Modifying a nanobody against a Photobacterium TIGR03899 family protein

The target is a TIGR03899 family protein from Photobacterium, or possibly one domain of it. Its site is largely helical, with hydrophobic side chains set among lysines and arginines. Every structure and binding outcome here is a computed prediction, and none comes from an experiment.

Target sequence: MTNKVESIDKPIENSRALGVLKTFTDSKNKMKSIAEKYAIDGEINNTQERTLKERLQVRLQKKQQQEQSNLEQIIKQAYNQCNDETARDPDPDWLVRFIEMAQQIHTPSMQKLWAKILKQEIIQPGSVSLRTLKILLSMTHREAALFQKSPDSYLLHW

Starting nanobody, the binder: EVQLVESGGGLVQAGGSLRLSCAASGFTSNDYVMYWYRQAPGKEREWVAAILSGGITFYADSVKGRFTISRDNSKNTVYLQMNSLKPEDTAVYYCNVKQFSESDTLESYWGQGTQVTVSS

Predicted complex (target, then binder):
């Protein structure tokens, strides 16, 4: 689908005309971008005015907001899957560990799986071990495919 | 050592059914996850279904409602019941198991694959 007839010839802005700087992706620019995203750029940003303590606070707030969002998506899906089944109390230690792991789950399809696990655990505690959750935490759909193609990690052909 | 042997593939007409089996040996615990994957000619391998300890199942959208993964713990065998098959389901189907070793390394084991061909 390469024949889109959007015949706009007006310059969009300097960012496209100066695409060399905006689209340049060398390792130092990528590293700076990562450092800025996580507010850990204090030793490489000559215009940085925030203190170490202020940068730490920004990083922690961003982390906490993402973790909260992940958990709320998982809880929403788990709640929506319930059909008034008889509920039981999960092991409190299991639940604490579940929450710690689940807050890291960004991918919607994996969030759906983790929601199903939580629902099953309140219906019948002991359905999924913490070790099984650890397996799931180490895998995303895309990372699972990458691990399959990495000869350094596993011997899979036999 | 974990070993996986798939069986049950074959030729079937569209709308038909097949049941694949994956016999597993060499496990000493139930702390592993079993998966089915498939690979059509010229395409990348894709995930189809998974079954966890405790029997929780999860499916790719393309097979949900048509395929059912199940497990018989007494035989260490995982099944994939495939109903309402379509020509698009034609592929080599692979069983996969993932577990953590005692050294905390993620291990992944694959079977040899079984061919499923769905004709119109």
């Amino acid at each position: 689908m390469t024949n889109k007839v959007e015949s706009i010839d007006k310059p969009i802005e300097n960012s496209r005309a100066l695409g060399v700087l905006k689209t340049f992706t060398d390792s130092k620019n990528k590293m700076k971008s990562i450092a800025e995203k996580y507010a850990i750029d204090g030793e490489i940003n000559n215009t940085q005015e925030r203190t170490l303590k202020e940068r730490l606070q920004v990083r922690l707030q961003k982390k906490q907001q993402q973790e909260q969002s992940n958990l709320e998506q998982i809880i929403k899906q788990a709640y929506n899957q319930c059909n008034d089944e008889t509920a039981r109390d999960p092991d409190p230690d299991w639940l604490v560990r579940f929450i710690e792991m689940a807050q890291q789950i960004h991918t919607p399809s994996m969030q759906k799986l983790w929601a199903k696990i939580l629902k099953q655990e309140i219906i019948q505690p002991g359905s999924v071990s913490l070790r099984t959750l650890k397996i799931l935490l180490s895998m995303t759909h895309r990372e699972a495919a990458l691990f399959q193609k990495s000869p350094d990690s596993y011997l899979l052909h036999w | 050592e974990v070993q996986l042997v798939e069986s049950g593939g074959g030729l079937v007409q569209a709308g038909g059914s097949l049941r694949l089996s994956c016999a597993a040996s060499g496990f000493t615990s139930n702390d592993y996850v079993m998966y089915w994957y498939r690979q059509a000619p010229g395409k990348e391998r894709e995930w189809v279904a998974a079954i966890l300890s405790g029997g929780i199942t999860f499916y790719a959208d393309s097979v949900k409602g048509r395929f059912t993964i199940s497990r018989d713990n007494s035989k260490n065998t995982v099944y994939l019941q495939m109903n309402s098959l379509k020509p698009e389901d034609t592929a080599v189907y692979y069983c996969n198991v993932k577990q953590f070793s005692e050294s905390d390394t993620l291990e992944s084991y694959w079977g040899q694959g079984t061919q499923v061909t769905v004709s119109s």

Residues are numbered sequentially along each chain, without an antibody numbering scheme. Initially, the binder's CDR1 meets target S129, R131 and I135, its CDR2 covers a patch including L113, K116, I117 and L136, and its CDR3 reaches K134, I135 and Y154. Each variant makes replacements in the incumbent, the best design so far, and is compared with it.

1. The L52I, S53P, S108T variant is predicted to bind on par with the incumbent. Isoleucine keeps leucine's contacts with target I117, T132 and L136 but misses V128, while proline rests more fully against T132. T108 loses serine's faint contact, and binder D31 no longer lies against target R131. Gains and losses may cancel, and the starting design stays.

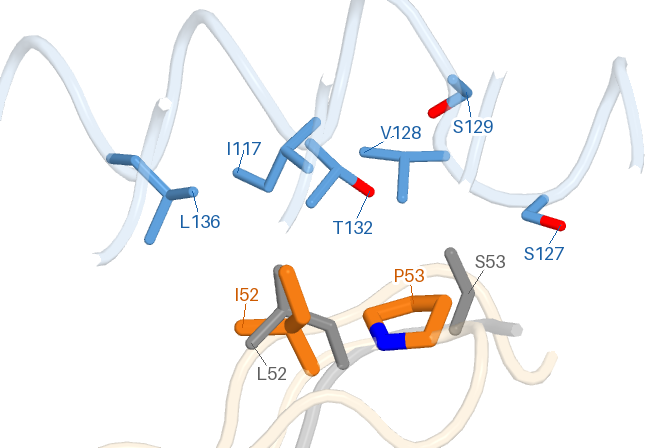
L52I and S53P near target I117, V128, T132 and L136, with old side chains gray, new ones orange and target residues blue. In every panel, a dashed line is a polar contact in that particular model; some don't hold up in repeat predictions, and the text doesn't count them.

2. With T57V and S108G, binding is expected to stay level. Binder position 57 hydrogen-bonds to target K116 through its backbone, which valine does just as threonine did. Glycine gives up only a glancing contact with target L155 and L156. Neither replacement is kept.

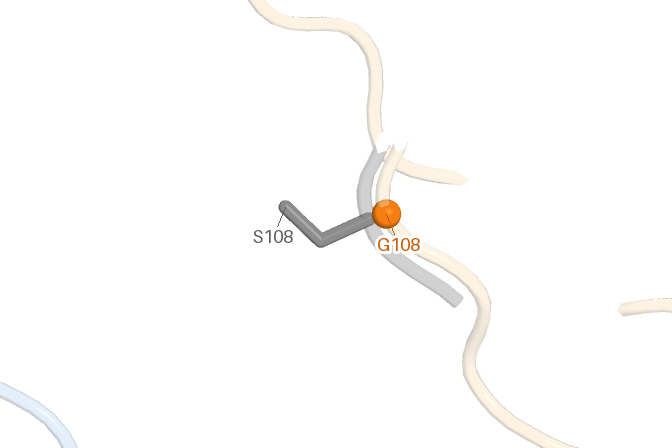
S108G, with the old binder laid onto the new pose and no target residue close enough to draw.

3. On this prediction, Y32L would make binding no different. The tyrosine only grazes target I135, and leucine finds no lasting partner. The aromatic ring seems to contribute little, and the incumbent stands.

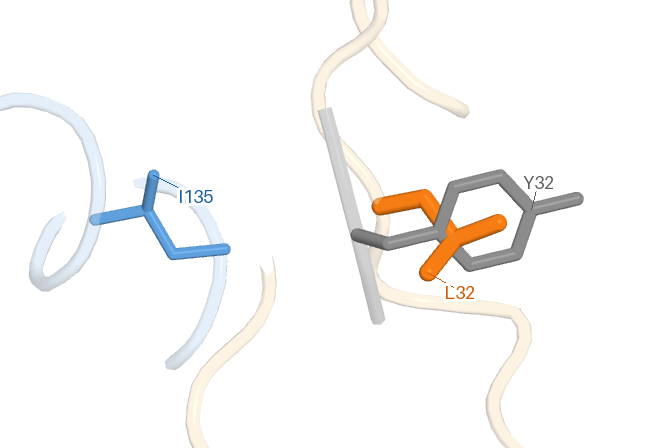
Y32L beside target I135.

4. The D31R variant is predicted to bind more weakly than the incumbent. Aspartate hydrogen-bonds to target S129 and lies against R131, whereas the arginine variant cannot be placed reliably on the target. A long, positive side chain beside R131 plausibly causes repulsion, so D31 stays.

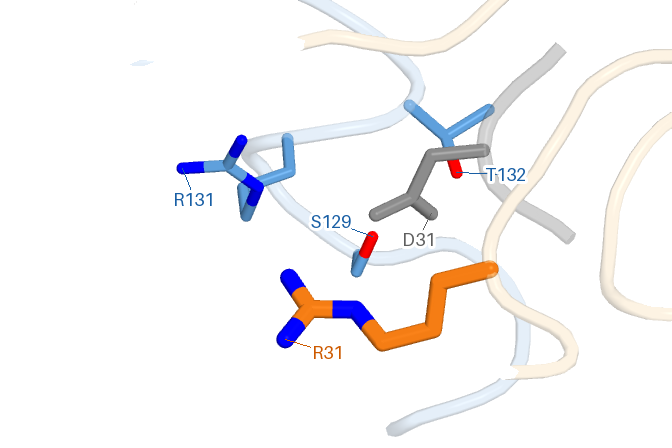
D31R near target S129, R131 and T132.

5. Once S53R, L106K and S108G are introduced, binding is expected to decrease. Binder L106 had leaned on target Y154, while both serines made marginal contacts. The variant has no dependable modelled position, so its new contacts are unknown. Trading a hydrophobic contact for a charge may be costly, but no replacement can be singled out, and all are dropped.

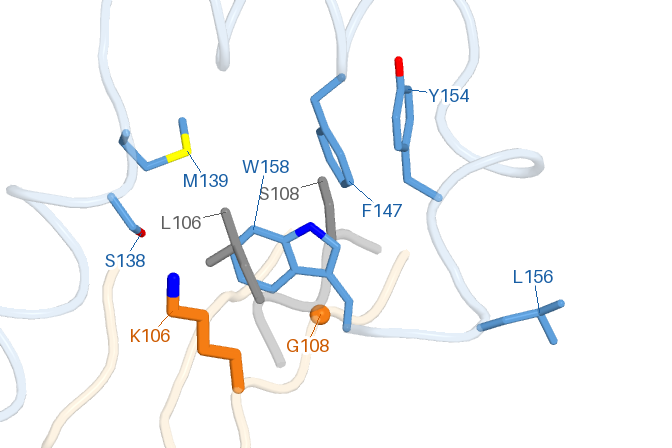
L106K and S108G near target M139, F147, Y154 and L156.

6. On this prediction, Y35F with F58Q would make binding stronger. Y35 only brushes target L136, but phenylalanine, lacking the hydroxyl, settles against M139 as the binder repositions. Q58 preserves the old ring's contacts with target K112 and L113 and adds hydrogen bonds to K116 and the backbone of S109. Either the hydrophobic fit or the new polar bonds could be responsible. Both replacements enter the incumbent.

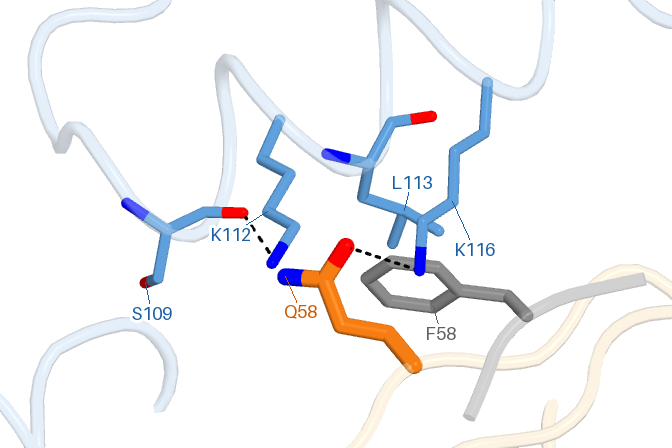
F58Q among target S109, K112, L113 and K116.

7. The Y32G variant is predicted to bind more strongly than the incumbent. Glycine, like tyrosine, hardly reaches target I135, and the changes appear elsewhere. The backbone of binder D31 gains a hydrogen bond to target T132, binder S53 bonds to the backbone of S127, and binder F100 meets R131, although binder S101 loses its backbone bond to R131. Since leucine was neutral in the earlier background, glycine's small size or flexibility may be what lets the loops resettle. Y32G is carried forward.

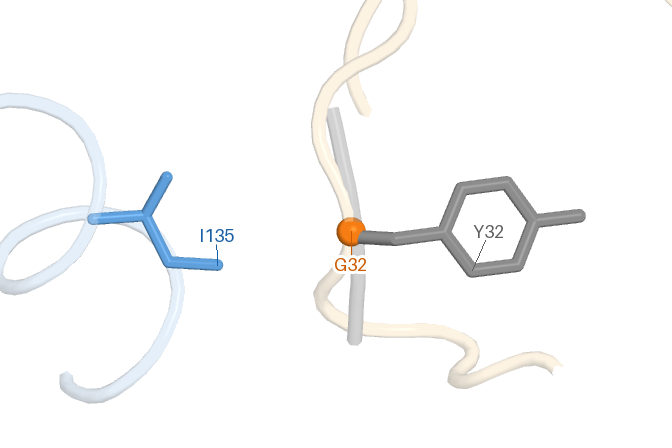
Y32G beside target I135.

8. With V33F, binding is expected to fall sharply. Valine nestles against target I135 and L136, while the phenylalanine variant yields no trustworthy arrangement of the complex. Both side chains are hydrophobic, so size is the likely problem: a ring may not fit where valine does. V33 stays.

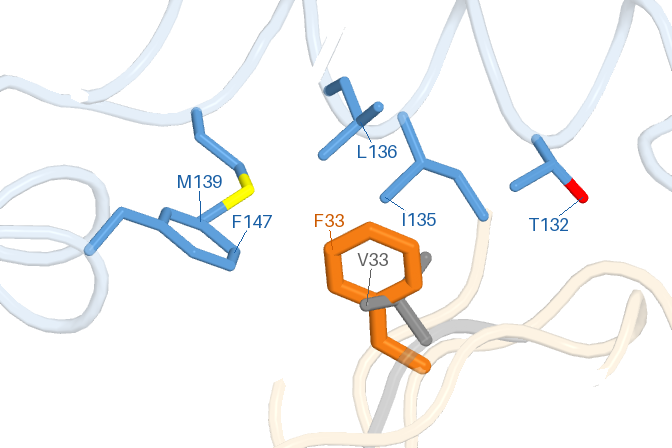
V33F near target T132, I135, L136 and M139.

9. On this prediction, Q58D, Q99E and F100I together would weaken binding. D58 forms a salt bridge with target K116 but loses glutamine's contacts with S109, K112 and L113. I100 holds target K134 and I135 but not R131, and position 99 remains peripheral. Binder D104 also switches its salt bridge from R131 to K134. The new charge pair apparently cannot offset the reach lost with shorter side chains, and the variant is discarded.

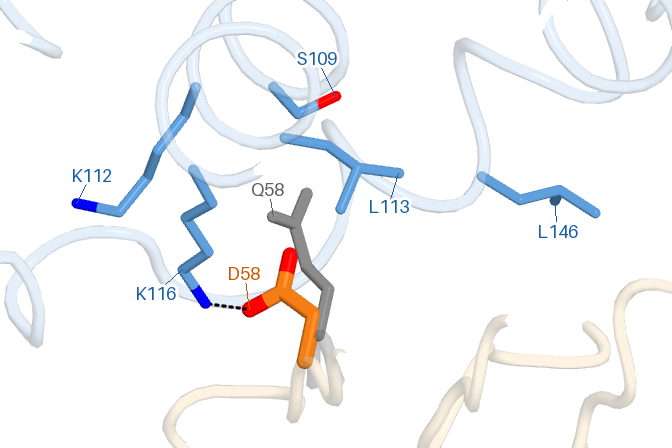
Q58D near target S109, K112, L113 and K116.

10. The F100Y, E102D variant is predicted to show weaker binding than the incumbent. Tyrosine covers target R131, K134 and I135 just as phenylalanine does, and neither acid at 102 engages the target consistently. The binder moves, losing D31's salt bridge with R131 and K98's contact with target M139. Contacts at the replaced positions do not explain the decline, and the incumbent remains.

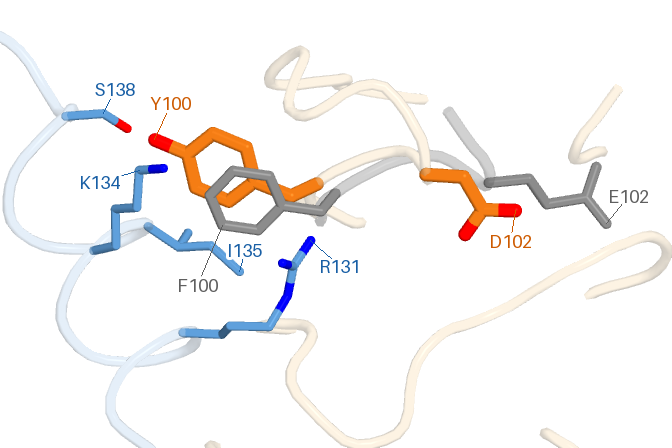
F100Y and E102D near target R131, K134, I135 and S138.

11. Once G54S, Q58F and F100R are introduced, binding is expected to decrease. S54 sits closer to target S127, but neighbouring binder S53 loses its hydrogen bond there. F58 lies along target S109, M110, K112 and L113 without glutamine's hydrogen bonds. R100 still touches target K134 and I135 and bonds to R131 through its backbone, but brings positive charge to a basic patch. Lost hydrogen bonds or repulsion could each contribute, and nothing is kept.

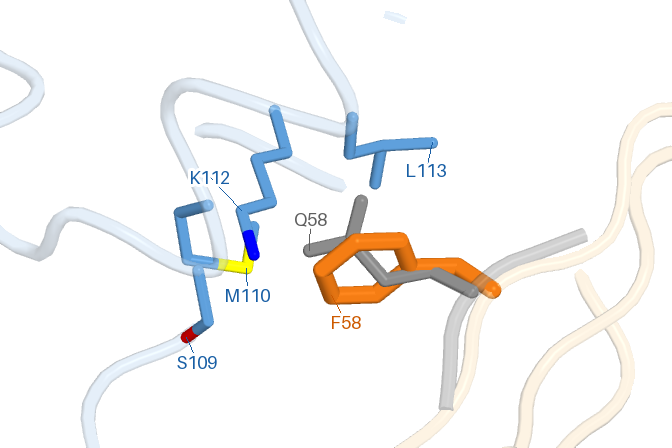
Q58F near target S109, M110, K112 and L113, with the old binder laid onto the new pose.

12. On this prediction, S53K, T57S and F100Y together would strengthen binding. K53 gives up serine's bond to target S127, S57 keeps the backbone bond to K116, and Y100 keeps the ring's contacts. The gains lie elsewhere, as the binder shifts: its F35 reaches target I135, and its framework Y37 hydrogen-bonds to E143 and the backbone of T140. These may outweigh the loss of D31's salt bridge and Q58's contacts with target K112 and K116. F100Y also appeared in a variant predicted to be weaker, so credit belongs to the combination, which becomes the incumbent.

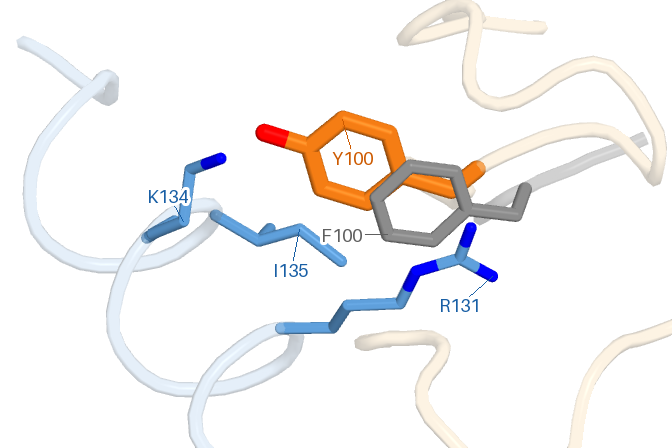
F100Y near target R131, K134 and I135, with the old binder laid onto the new pose.

13. The Y59S variant is predicted to match the incumbent in binding. Either side chain only skims target S109. Binder Q58 regains target K112 and K116, and F35 meets L136, while Q58 and Y37 lose their bonds to the target backbone. The exchange looks even, and Y59 stays.

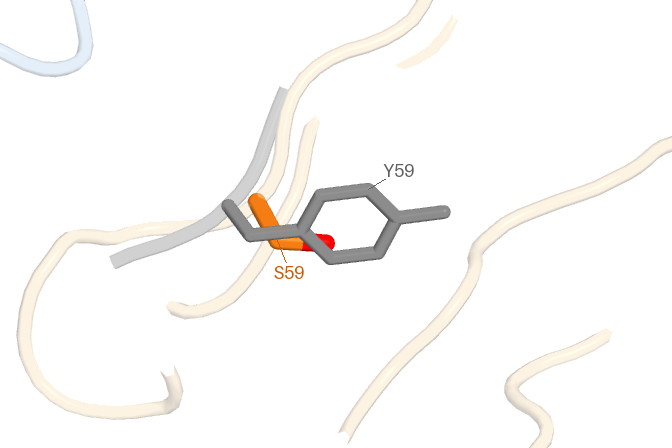
Y59S, with no target residue close enough to draw.

14. With D104A, binding is expected to decrease. Aspartate forms a salt bridge with target R131, which alanine scarcely touches. The binder also moves, and its Y37 loses the hydrogen bonds to target T140 and E143. The charge pair may help hold the whole interface in place, so D104 is retained.

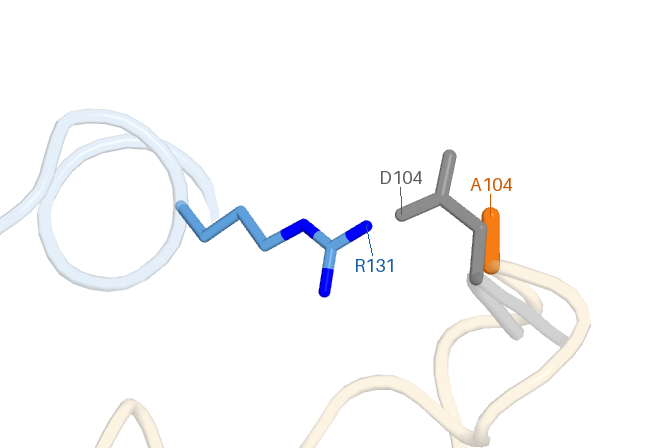
D104A beside target R131.

15. On this prediction, S101D with D104E would leave binding unchanged. Glutamate preserves the salt bridge to target R131, and position 101 stays at the margin despite its new charge. Taken with the alanine result, this suggests that negative charge matters more than length at 104. The incumbent stands.

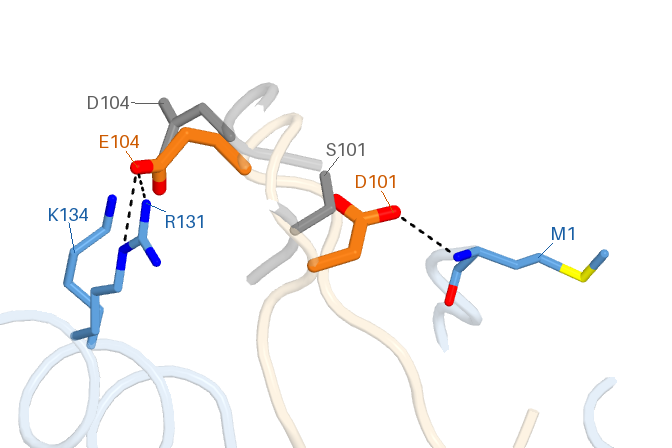
D104E and S101D near target R131 and K134.

16. The F35L, S101T variant is predicted to bind more weakly than the incumbent. Leucine keeps target M139 but loses I135, while position 101 remains marginal. Binder Y37 loses its bonds to target T140 and E143, and binder R45 its backbone pairing with E143. The smaller side chain at 35 is the likelier cause, though it is not tested alone. Neither replacement is kept.

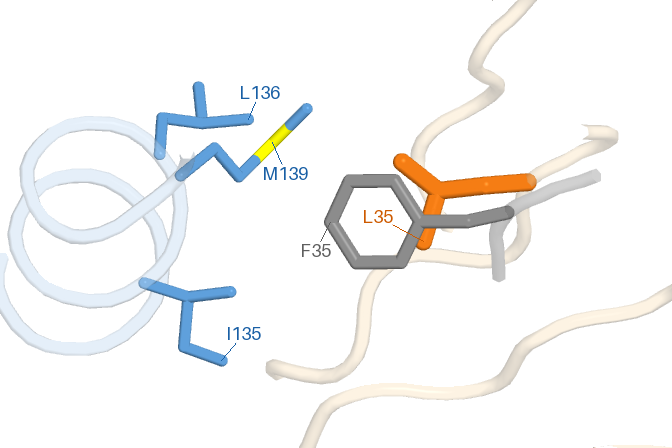
F35L near target I135, L136 and M139.

The best design overall is variant 12, carrying Y32G, Y35F, S53K, T57S, F58Q and F100Y. Its interface is modelled with confidence, and it is predicted to bind far better than the starting nanobody.

Final sequence: EVQLVESGGGLVQAGGSLRLSCAASGFTSNDGVMFWYRQAPGKEREWVAAILKGGISQYADSVKGRFTISRDNSKNTVYLQMNSLKPEDTAVYYCNVKQYSESDTLESYWGQGTQVTVSS

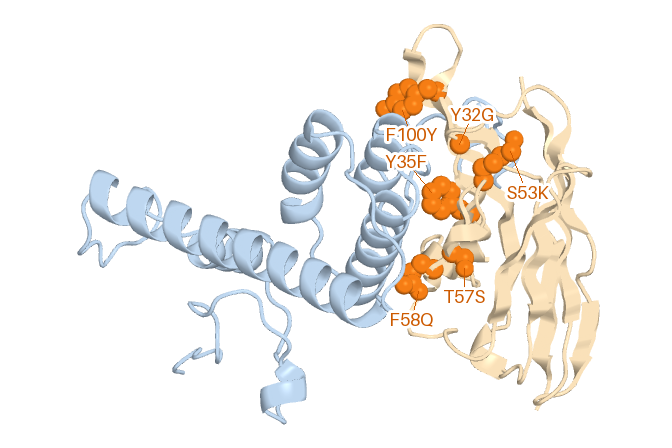
The final complex, with the target pale blue, the binder pale orange and side chains that differ from the start as orange spheres.

Against this target, the predictions favor a closely fitted hydrophobic centre. Binder V33 and F35 cover target I135, L136 and M139, while binder L52 and I56 meet the patch around I117. Position 33 appears to need a compact side chain, and phenylalanine at 35 and glycine at 32 accompany the best predicted binding.

Around that centre, they favor acids at binder 31 and 104 facing target R131, an aromatic ring at 100 across R131, K134 and I135, and glutamine at 58 bonding to the backbone of S109. In the final model the binder's framework also contributes, with Y37, R45, E46 and W47 engaging the target loop from T140 to E143. Salt bridges join binder K98 to target E143 and binder E107 to target K149.

The predictions argue against a bulky ring at 33, arginine at 31, removing the charge at 104, and changes that pull Y37 away from target E143. The replacements tried at the peripheral positions 59, 101 and 108 show no predicted benefit.